# Designing a minibinder against a DUF4123 protein

The chemical problem at this site is how to cover hydrophobic side chains that lie among arginines, while also offering hydrogen-bond partners to an exposed strand. The target is a DUF4123 domain-containing protein from Stutzerimonas nitrititolerans, and the sequence may represent just one domain. The structures and binding outcomes here are all computed, with no affinity measurement behind them.

Target sequence: MKPASVVRSIDEALRLGRTHSPDLQAYALIDGARYRTLGDRLEREAGLRWQWLLAGTELNDLRQAGPALVRMDQANAFRDWLITRDRKTPLVSWLLSDIDFEALARHLGDQLFVRMPDGRRALFRYYNPLVRRALENVLSGEQRAQLMAPIPYWLNWQPLEDRYLVIDAEGWRDA

Starting binder, 77 residues: MMTKKEKKKKKEREKLIDKFYEYFSAGGDNFLFPVSGLPIPSNNSFSEEQIKKLKKEFKEELKELEKLGLLDDDDDD

Predicted structure:
């Protein structure tokens, strides 16, 4: 565990995380419901690796209002714009992970559906940053470990505090 | 050139997508959205207690952001 410090940029978080896990890459997990034209933008960006996580599920027709995973380890104009939008109105979970895109997409997809107490399936909107923040007082240690298994660091912008809140396997890391 | 049937299907999909945007953007207790289909084992099951606590935590967080006006203008980009 590294000591807490204020994190205000994704590149800073990536540099710090790489001191312990040199192969970490950055990904954006974007809540499409918070960005209605995201799909149009993603299809325009040449060379961008991305995927709707609800594609191929029972919610396939609604994938544009669901989560998108985007590889974001290199700076580009879309990443810069996305960072700016996220700071105004949070919609992104920034994930630092050392597994490849397809493996991370599979892991995240496997976490999207949960079992309710009455036995029904439900879409679990952990990819919304407000939901993710609320989960920290709710998830069991096992549930947190399962969600976070391939994700050493999960970052959500906190507009009131002008910084990223950094989550690891043990929970929130405030500053 | 779309047929009349294809045009109707496209409109129905667009209406459904619009409903989801409204539902998921409303900020209520829509963090879990029940879906049709056969139950399958999932890697994660929520208890009644956890759902109640999540509703409380989410509601408190939304109240703070609404007081400060930080939720209001996300649709115009």
């Amino acid at each position: 565990m590294k000591p807490a410090s204020v994190v205000r940029s994704i590149d800073e978080a990536l540099r710090l995380g790489r001191t312990h896990s040199p192969d970490l890459q950055a990904y954006a997990l974007i809540d499409g419901a918070r960005y209605r034209t995201l799909g149009d933008r993603l299809e325009r960006e040449a060379g961008l690796r991305w995927q709707w996580l609800l594609a191929g599920t029972e919610l396939n027709d609604l994938r544009q209002a669901g989560p998108a995973l985007v590889r974001m380890d290199q700076a580009n104009a879309f990443r810069d714009w996305l960072i700016t939008r996220d700071r105004k109105t949070p919609l992104v979970s920034w994930l630092l992970s050392d597994i490849d895109f397809e493996a991370l997409a599979r892991h995240l997809g496997d976490q999207l559906f949960v079992r309710m107490p009455d036995g029904r399936r439900a879409l679990f909107r952990y990819y919304n940053p407000l939901v993710r923040r609320a989960l920290e007082n709710v998830l069991s240690g096992e549930q947190r470990a399962q969600l976070m298994a391939p994700i050493p660091y999960w970052l959500n912008w906190q507009p009131l505090e002008d910084r990223y809140l950094v989550i690891d396997a043990e929970g929130w890391r405030d500053a | 050139m779309m047929t009349k049937k294809e045009k109707k299907k496209k409109k129905e999909r667009e209406k459904l997508i619009d409903k989801f945007y409204e539902y998921f953007s409303a900020g209520g207790d829509n963090f879990l959205f029940p879906v049709s289909g056969l139950p399958i084992p999932s890697n994660n099951s929520f208890s009644e207690e956890q759902i109640k606590k999540l509703k409380k935590e989410f509601k408190e967080e939304l109240k703070e952001l609404e007081k400060l006006g930080l939720l209001d203008d996300d649709d115009d980009d």

The binder's first helix lies against target Ala33, Arg36 and Leu62. Its short strand and flanking loops pair with the target backbone at Arg121, Leu123 and Arg125, and a later loop passes target Val114 and Arg115. The second helix covers the target from Leu130 to Val138, and an acidic tail follows. Every mutation is in the binder, and each design is compared with its parent, the best design so far.

## Design 1

Mutating phenylalanine 20 to tyrosine, tyrosine 21 to tryptophan and glutamate 57 to valine gives a predicted loss. Position 20 still rests on target Leu62. Trp21 shifts its hydrogen bonding from the backbone of target Arg36 and Gln64 to that of Gly32 and Ala33, while Val57 cannot keep the glutamate's bond to target Asn137. No single mutation can be blamed.

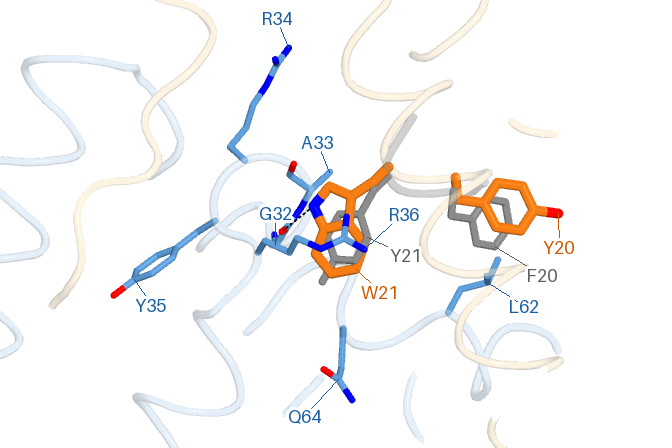
Tyrosine 21 to tryptophan and phenylalanine 20 to tyrosine (old side chains gray, new orange), with target Ala33, Arg36, Leu62 and Gln64 in blue. The close-ups each come from a single predicted structure, whose polar contacts are dashed; a bond that most other predictions lack is treated as absent in the text.

## Design 2

With phenylalanine 46 changed to alanine, the modelled interaction gets weaker. This loop residue keeps its backbone bond to target Arg115, but a methyl group cannot reach target Val114 and Phe124 as the ring does. The patch probably needs a larger hydrophobic side chain to cover it.

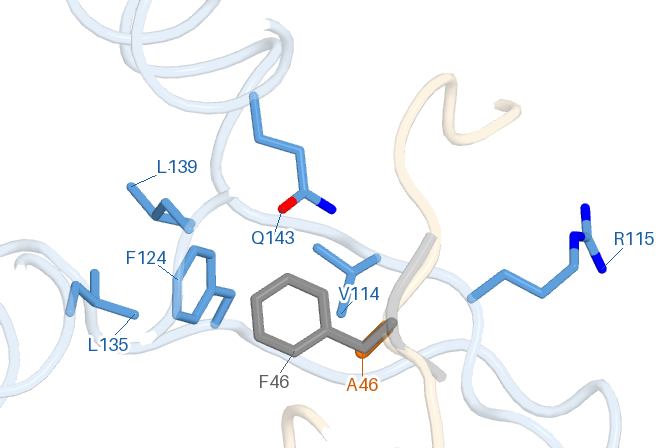
Phenylalanine 46 to alanine, with target Val114, Arg115 and Phe124.

## Design 3

Serine 42 to aspartate leaves computed binding about level. The serine sits against target Val114, whereas the aspartate only grazes target Arg115. Placing an acid near an arginine does not ensure a salt bridge, and none forms here.

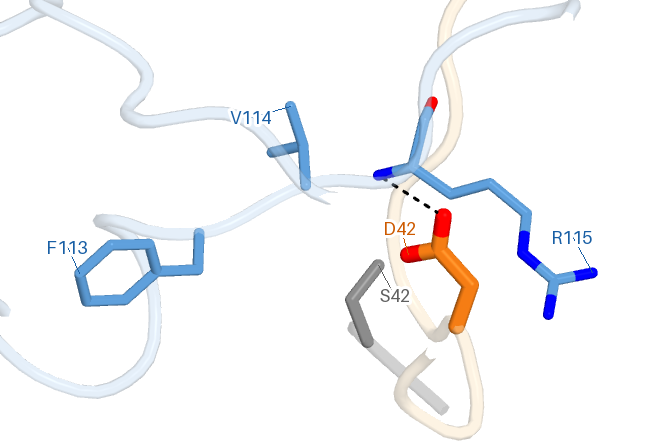
Serine 42 to aspartate, with target Phe113, Val114 and Arg115.

## Design 4

Glutamate 48 to isoleucine, glutamate 57 to alanine and glutamate 61 to glutamine, all in the second helix, bring no real predicted change. Ile48 still meets target Pro117, and Ala57 lets go of target Asn137. Gln61 trades a salt bridge with target Arg133 for a hydrogen bond to the backbone of target Leu130. These charges appear dispensable, although opposing effects could cancel.

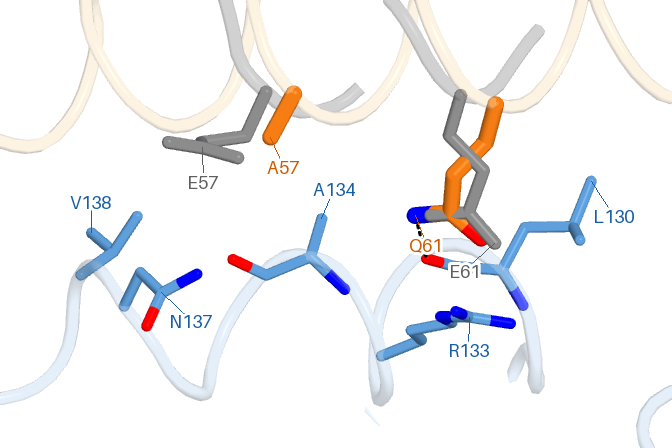
Glutamate 61 to glutamine and glutamate 57 to alanine, with target Leu130, Arg133 and Asn137.

## Design 5

Replacing isoleucine 40 with methionine makes little difference in silico. Both side chains lie against target Arg121, which suggests that this loop contact is not particular about shape.

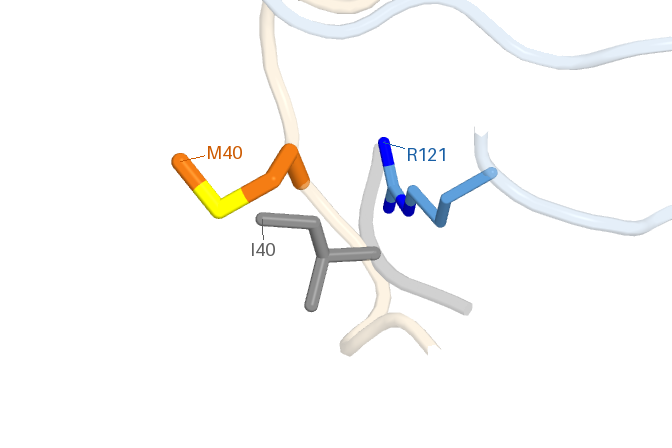
Isoleucine 40 to methionine, with target Arg121.

## Design 6

Computed binding goes up with alanine 26 to tyrosine, isoleucine 40 to serine and aspartate 74 to isoleucine. Where the alanine has no lasting contact, Tyr26 reaches from the first helix to hydrogen-bond with target Arg34 and Asn128 and touch target Leu130. Ser40 stays against target Arg121. In the tail, Ile74 exchanges a backbone bond to target Arg85 for packing against that residue and Thr89. Added surface coverage is a plausible cause, though the contributions cannot be separated. This design becomes the parent.

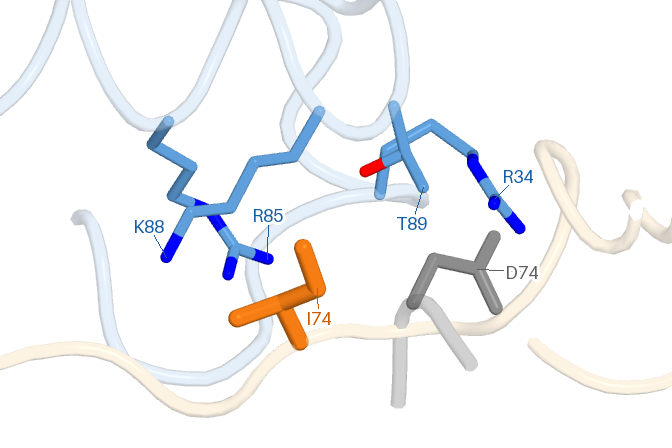
Aspartate 74 to isoleucine, with target Arg34, Arg85, Lys88 and Thr89.

## Design 7

Shortening glutamate 57 to aspartate has essentially no predicted effect. The shorter acid loses the hydrogen bond to target Asn137 and only skims target Ala134 and Val138. As in design 4, that bond seems to contribute little.

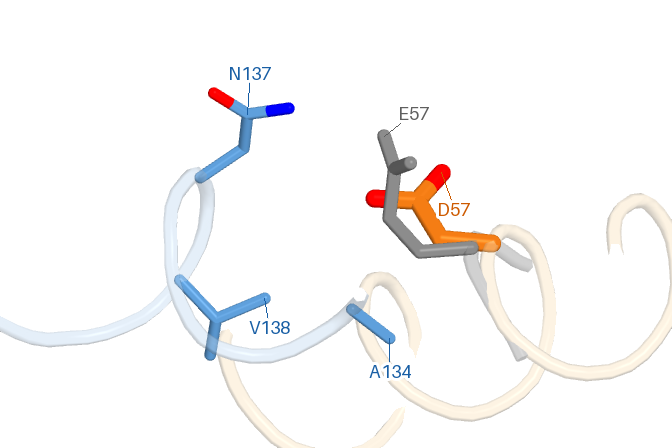
Glutamate 57 to aspartate, with target Ala134, Asn137 and Val138.

## Design 8

The design carrying asparagine 43 to isoleucine underperforms in silico. The isoleucine settles against target Gln146, which the asparagine hardly reaches, so the contacts do not explain the loss. A β-branched residue may suit this loop's conformation less well.

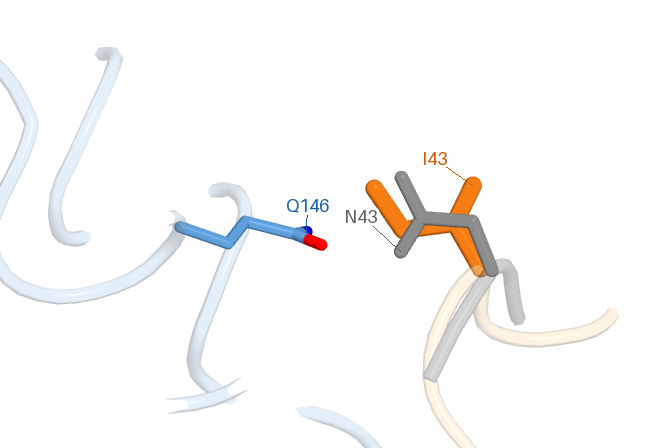
Asparagine 43 to isoleucine, with target Gln146.

## Design 9

Tyrosine 21 to arginine, serine 25 to asparagine and phenylalanine 46 to leucine together make the modelled interaction stronger. Arg21 preserves the tyrosine's packing on target Ala33, Arg36 and Ala65 and adds hydrogen bonds to the backbone of target Gly32, Ala33 and Gln64. A guanidinium group suits such carbonyl oxygens, which may offset its proximity to the positive Arg36.

Asn25 finds target Arg34, while binder Tyr26 loses its packing there and on target Leu130. Leu46 gives up target Leu139 but, unlike alanine, still covers target Val114 and Phe124. The credit cannot be divided, and all three mutations pass into the new parent.

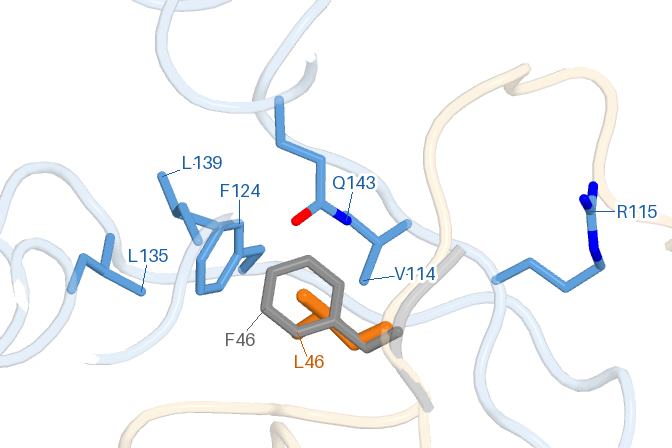
Phenylalanine 46 to leucine, with target Val114, Phe124 and Leu139.

## Design 10

Computed binding holds steady with leucine 38 to glycine, proline 41 to aspartate and phenylalanine 58 to tyrosine. The two loop positions have at most glancing contact with target Arg121, before or after. Tyr58 keeps the ring on target Leu130 and Val131 and adds a hydrogen bond to target Asn128, without evident net benefit.

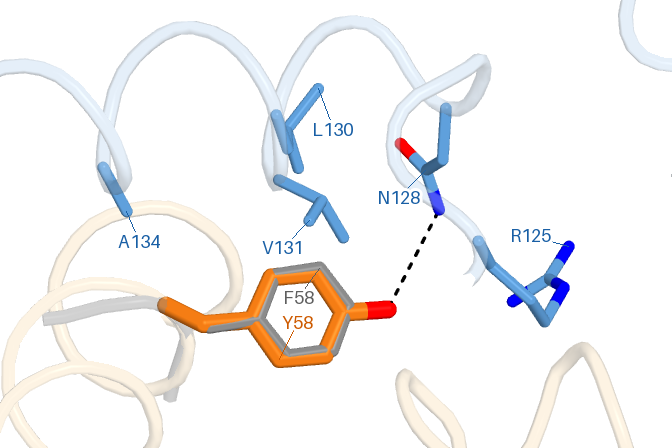
Phenylalanine 58 to tyrosine, with target Asn128, Leu130 and Val131.

## Design 11

Phenylalanine 24 to methionine, serine 42 to phenylalanine and phenylalanine 58 to methionine roughly match the parent in silico. Met24 leaves target Ala33 but stays on target Arg125, gaining a backbone bond there. Phe42 swaps a backbone bond to target Arg115 for packing on target Phe113. Met58 still covers target Leu130 and Val131, so hydrophobic bulk may matter more there than aromaticity.

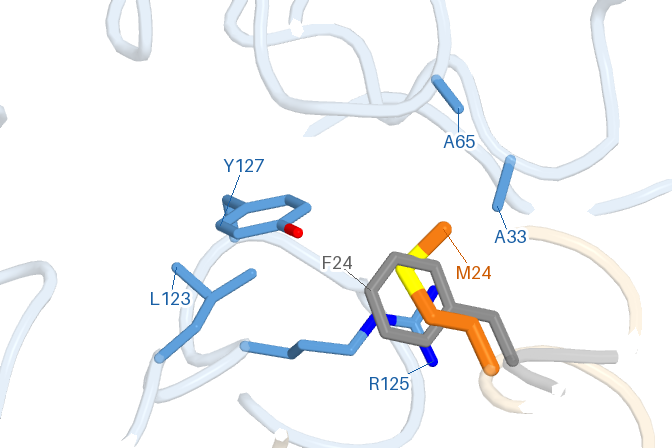
Phenylalanine 24 to methionine, with target Ala33, Leu123 and Arg125.

## Design 12

A predicted loss follows from leucine 16 to valine, arginine 21 to threonine and aspartate 75 to tyrosine. Val16 scarcely reaches target Leu62, on which the leucine rests. Thr21 retains only the contact with target Ala33, losing the arginine's hydrogen bonds to the target backbone. Tyr75 lies against target Arg36 but cannot replace the aspartate's salt bridge. Each mutation removes something, and any could contribute.

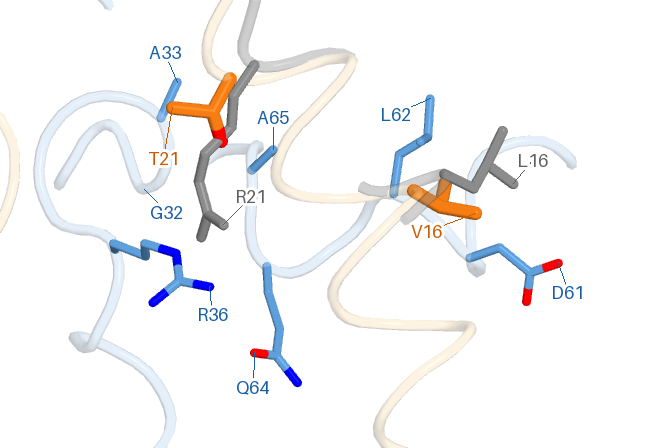
Arginine 21 to threonine and leucine 16 to valine, with target Gly32, Ala33, Arg36, Leu62 and Gln64.

## Design 13

Asparagine 30 to glycine outperforms the parent in silico. The backbone hydrogen bond to target Arg125 is present with either residue, and the only new contact is a hydrogen bond from binder Ser40 to target Arg121. The local contacts therefore offer no explanation, but glycine's flexibility may ease the turn into the binder's strand. The mutation is carried forward into the new parent.

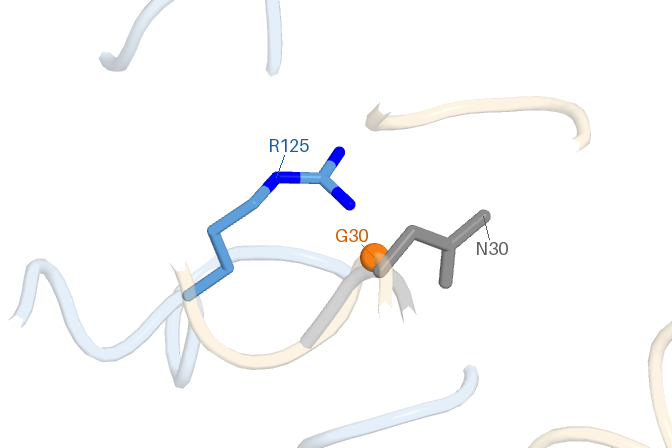
Asparagine 30 to glycine, with target Arg125.

## Design 14

Combining serine 42 to aspartate, phenylalanine 58 to tyrosine and aspartate 72 to lysine leaves the modelled interaction much as it is. Asp42 loses the serine's backbone bond to target Arg115, and Tyr58 preserves the packing on target Leu130 and Val131. In the tail, Lys72 keeps a backbone bond to target Thr89 but drops the one to target Arg85.

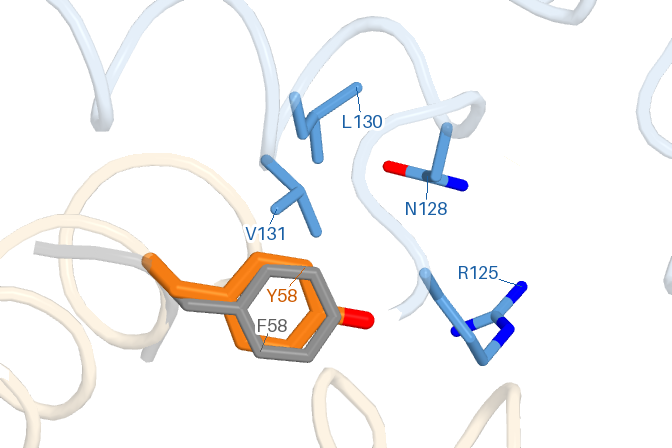
Phenylalanine 58 to tyrosine, with target Asn128, Leu130 and Val131.

## Design 15

Serine 42 to aspartate, glutamate 57 to arginine and phenylalanine 58 to tyrosine yield neither a predicted gain nor a loss. This time Asp42 forms a salt bridge with target Arg121, while binder Ser40 loses its hydrogen bond to that arginine, so the exchange may be even. Arg57 moves from target Asn137 to the backbone of target Ala134, and Tyr58 again packs like phenylalanine.

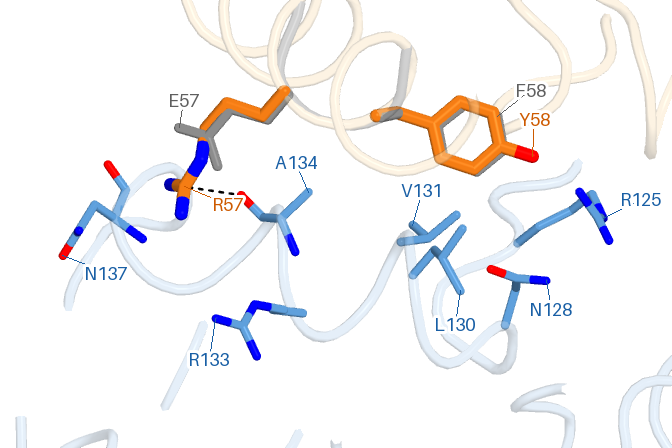
Phenylalanine 58 to tyrosine and glutamate 57 to arginine, with target Leu130, Val131, Ala134 and Asn137.

## Design 16

With leucine 32 to phenylalanine, valine 35 to glycine and leucine 62 to phenylalanine, computed binding goes down sharply. Phe32, in the strand, spreads beyond target Phe124 onto Val114, Met116 and Ala122, while binder Pro34 loses contact with target Met116 and Arg120. Gly35 keeps the backbone pairing with target Arg121 but none of the valine's packing on target Glu58, Leu59 and Arg121. Binder Phe62 stays on target Leu130. The larger ring may crowd the strand, and the glycine may leave a gap and loosen it, but neither effect is isolated.

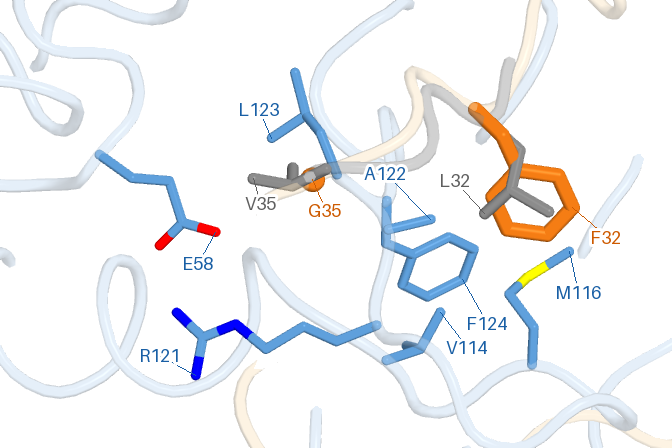
Leucine 32 to phenylalanine and valine 35 to glycine, with target Glu58, Met116, Arg121 and Phe124.

## Design 17

On its own, aspartate 72 to lysine is neutral for predicted binding. As in design 14, the backbone bond to target Thr89 survives and that to target Arg85 goes. Since this position binds through its main chain, its charge probably matters little.

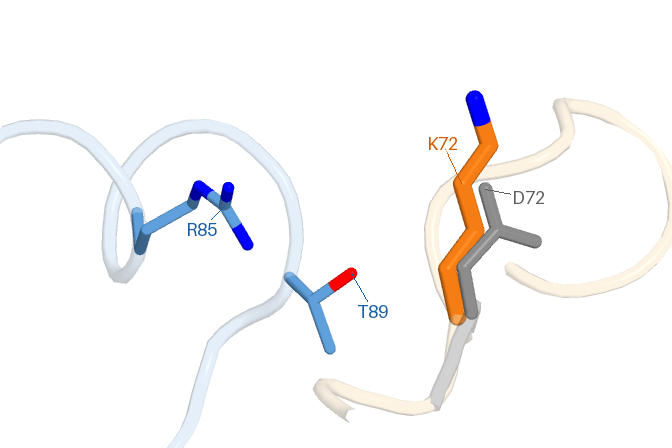
Aspartate 72 to lysine, with target Arg85 and Thr89.

## What this target wants from a binder

Design 13 is the best overall, with a large predicted gain over the start and a confidently modelled interface. It carries Tyr26, Ser40 and Ile74 from design 6, Arg21, Asn25 and Leu46 from design 9, and Gly30.

Final binder: MMTKKEKKKKKEREKLIDKFREYFNYGGDGFLFPVSGLPSPSNNSLSEEQIKKLKKEFKEELKELEKLGLLDDIDDD

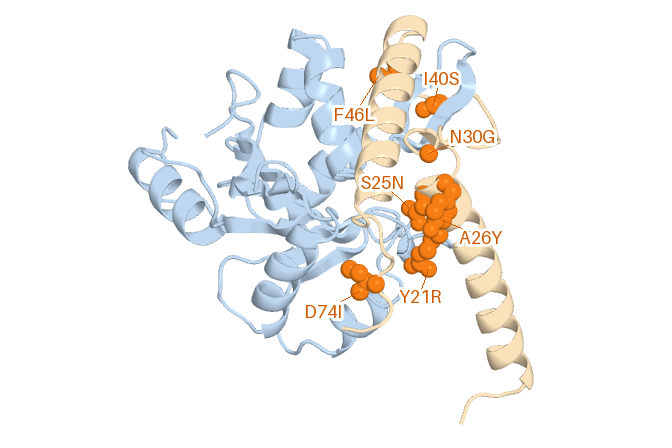
The final complex, with the target pale blue, the binder pale orange and side chains that differ from the start as orange spheres.

The predictions favor a binder that pairs its backbone with target Arg121, Leu123 and Arg125, entering that stretch through Gly30 and keeping Leu32 and Val35. Binder position 46 wants a substantial hydrophobic side chain, leucine or phenylalanine, over target Val114 and Phe124. At position 58, phenylalanine, tyrosine or methionine can cover target Leu130 and Val131.

On evidence from combined mutations, the predictions also favor Arg21 reaching the backbone of target Gly32, Ala33 and Gln64, and a hydrophobic Ile74, which ends up against target Tyr35, Trp81 and Leu91. Leu16 on target Leu62 and Asp75 beside target Arg36 are worth keeping. Tyr26 holds no steady contact in the final model, so its role is uncertain.

Binder positions 40, 42, 57 and 72 appear tolerant, and an extra hydrogen bond or salt bridge does not reliably raise computed binding. The changes to avoid are alanine at 46, isoleucine at 43, shortening positions 16 and 21 while removing the acid at 75, and above all the combination of Phe32, Gly35 and Phe62.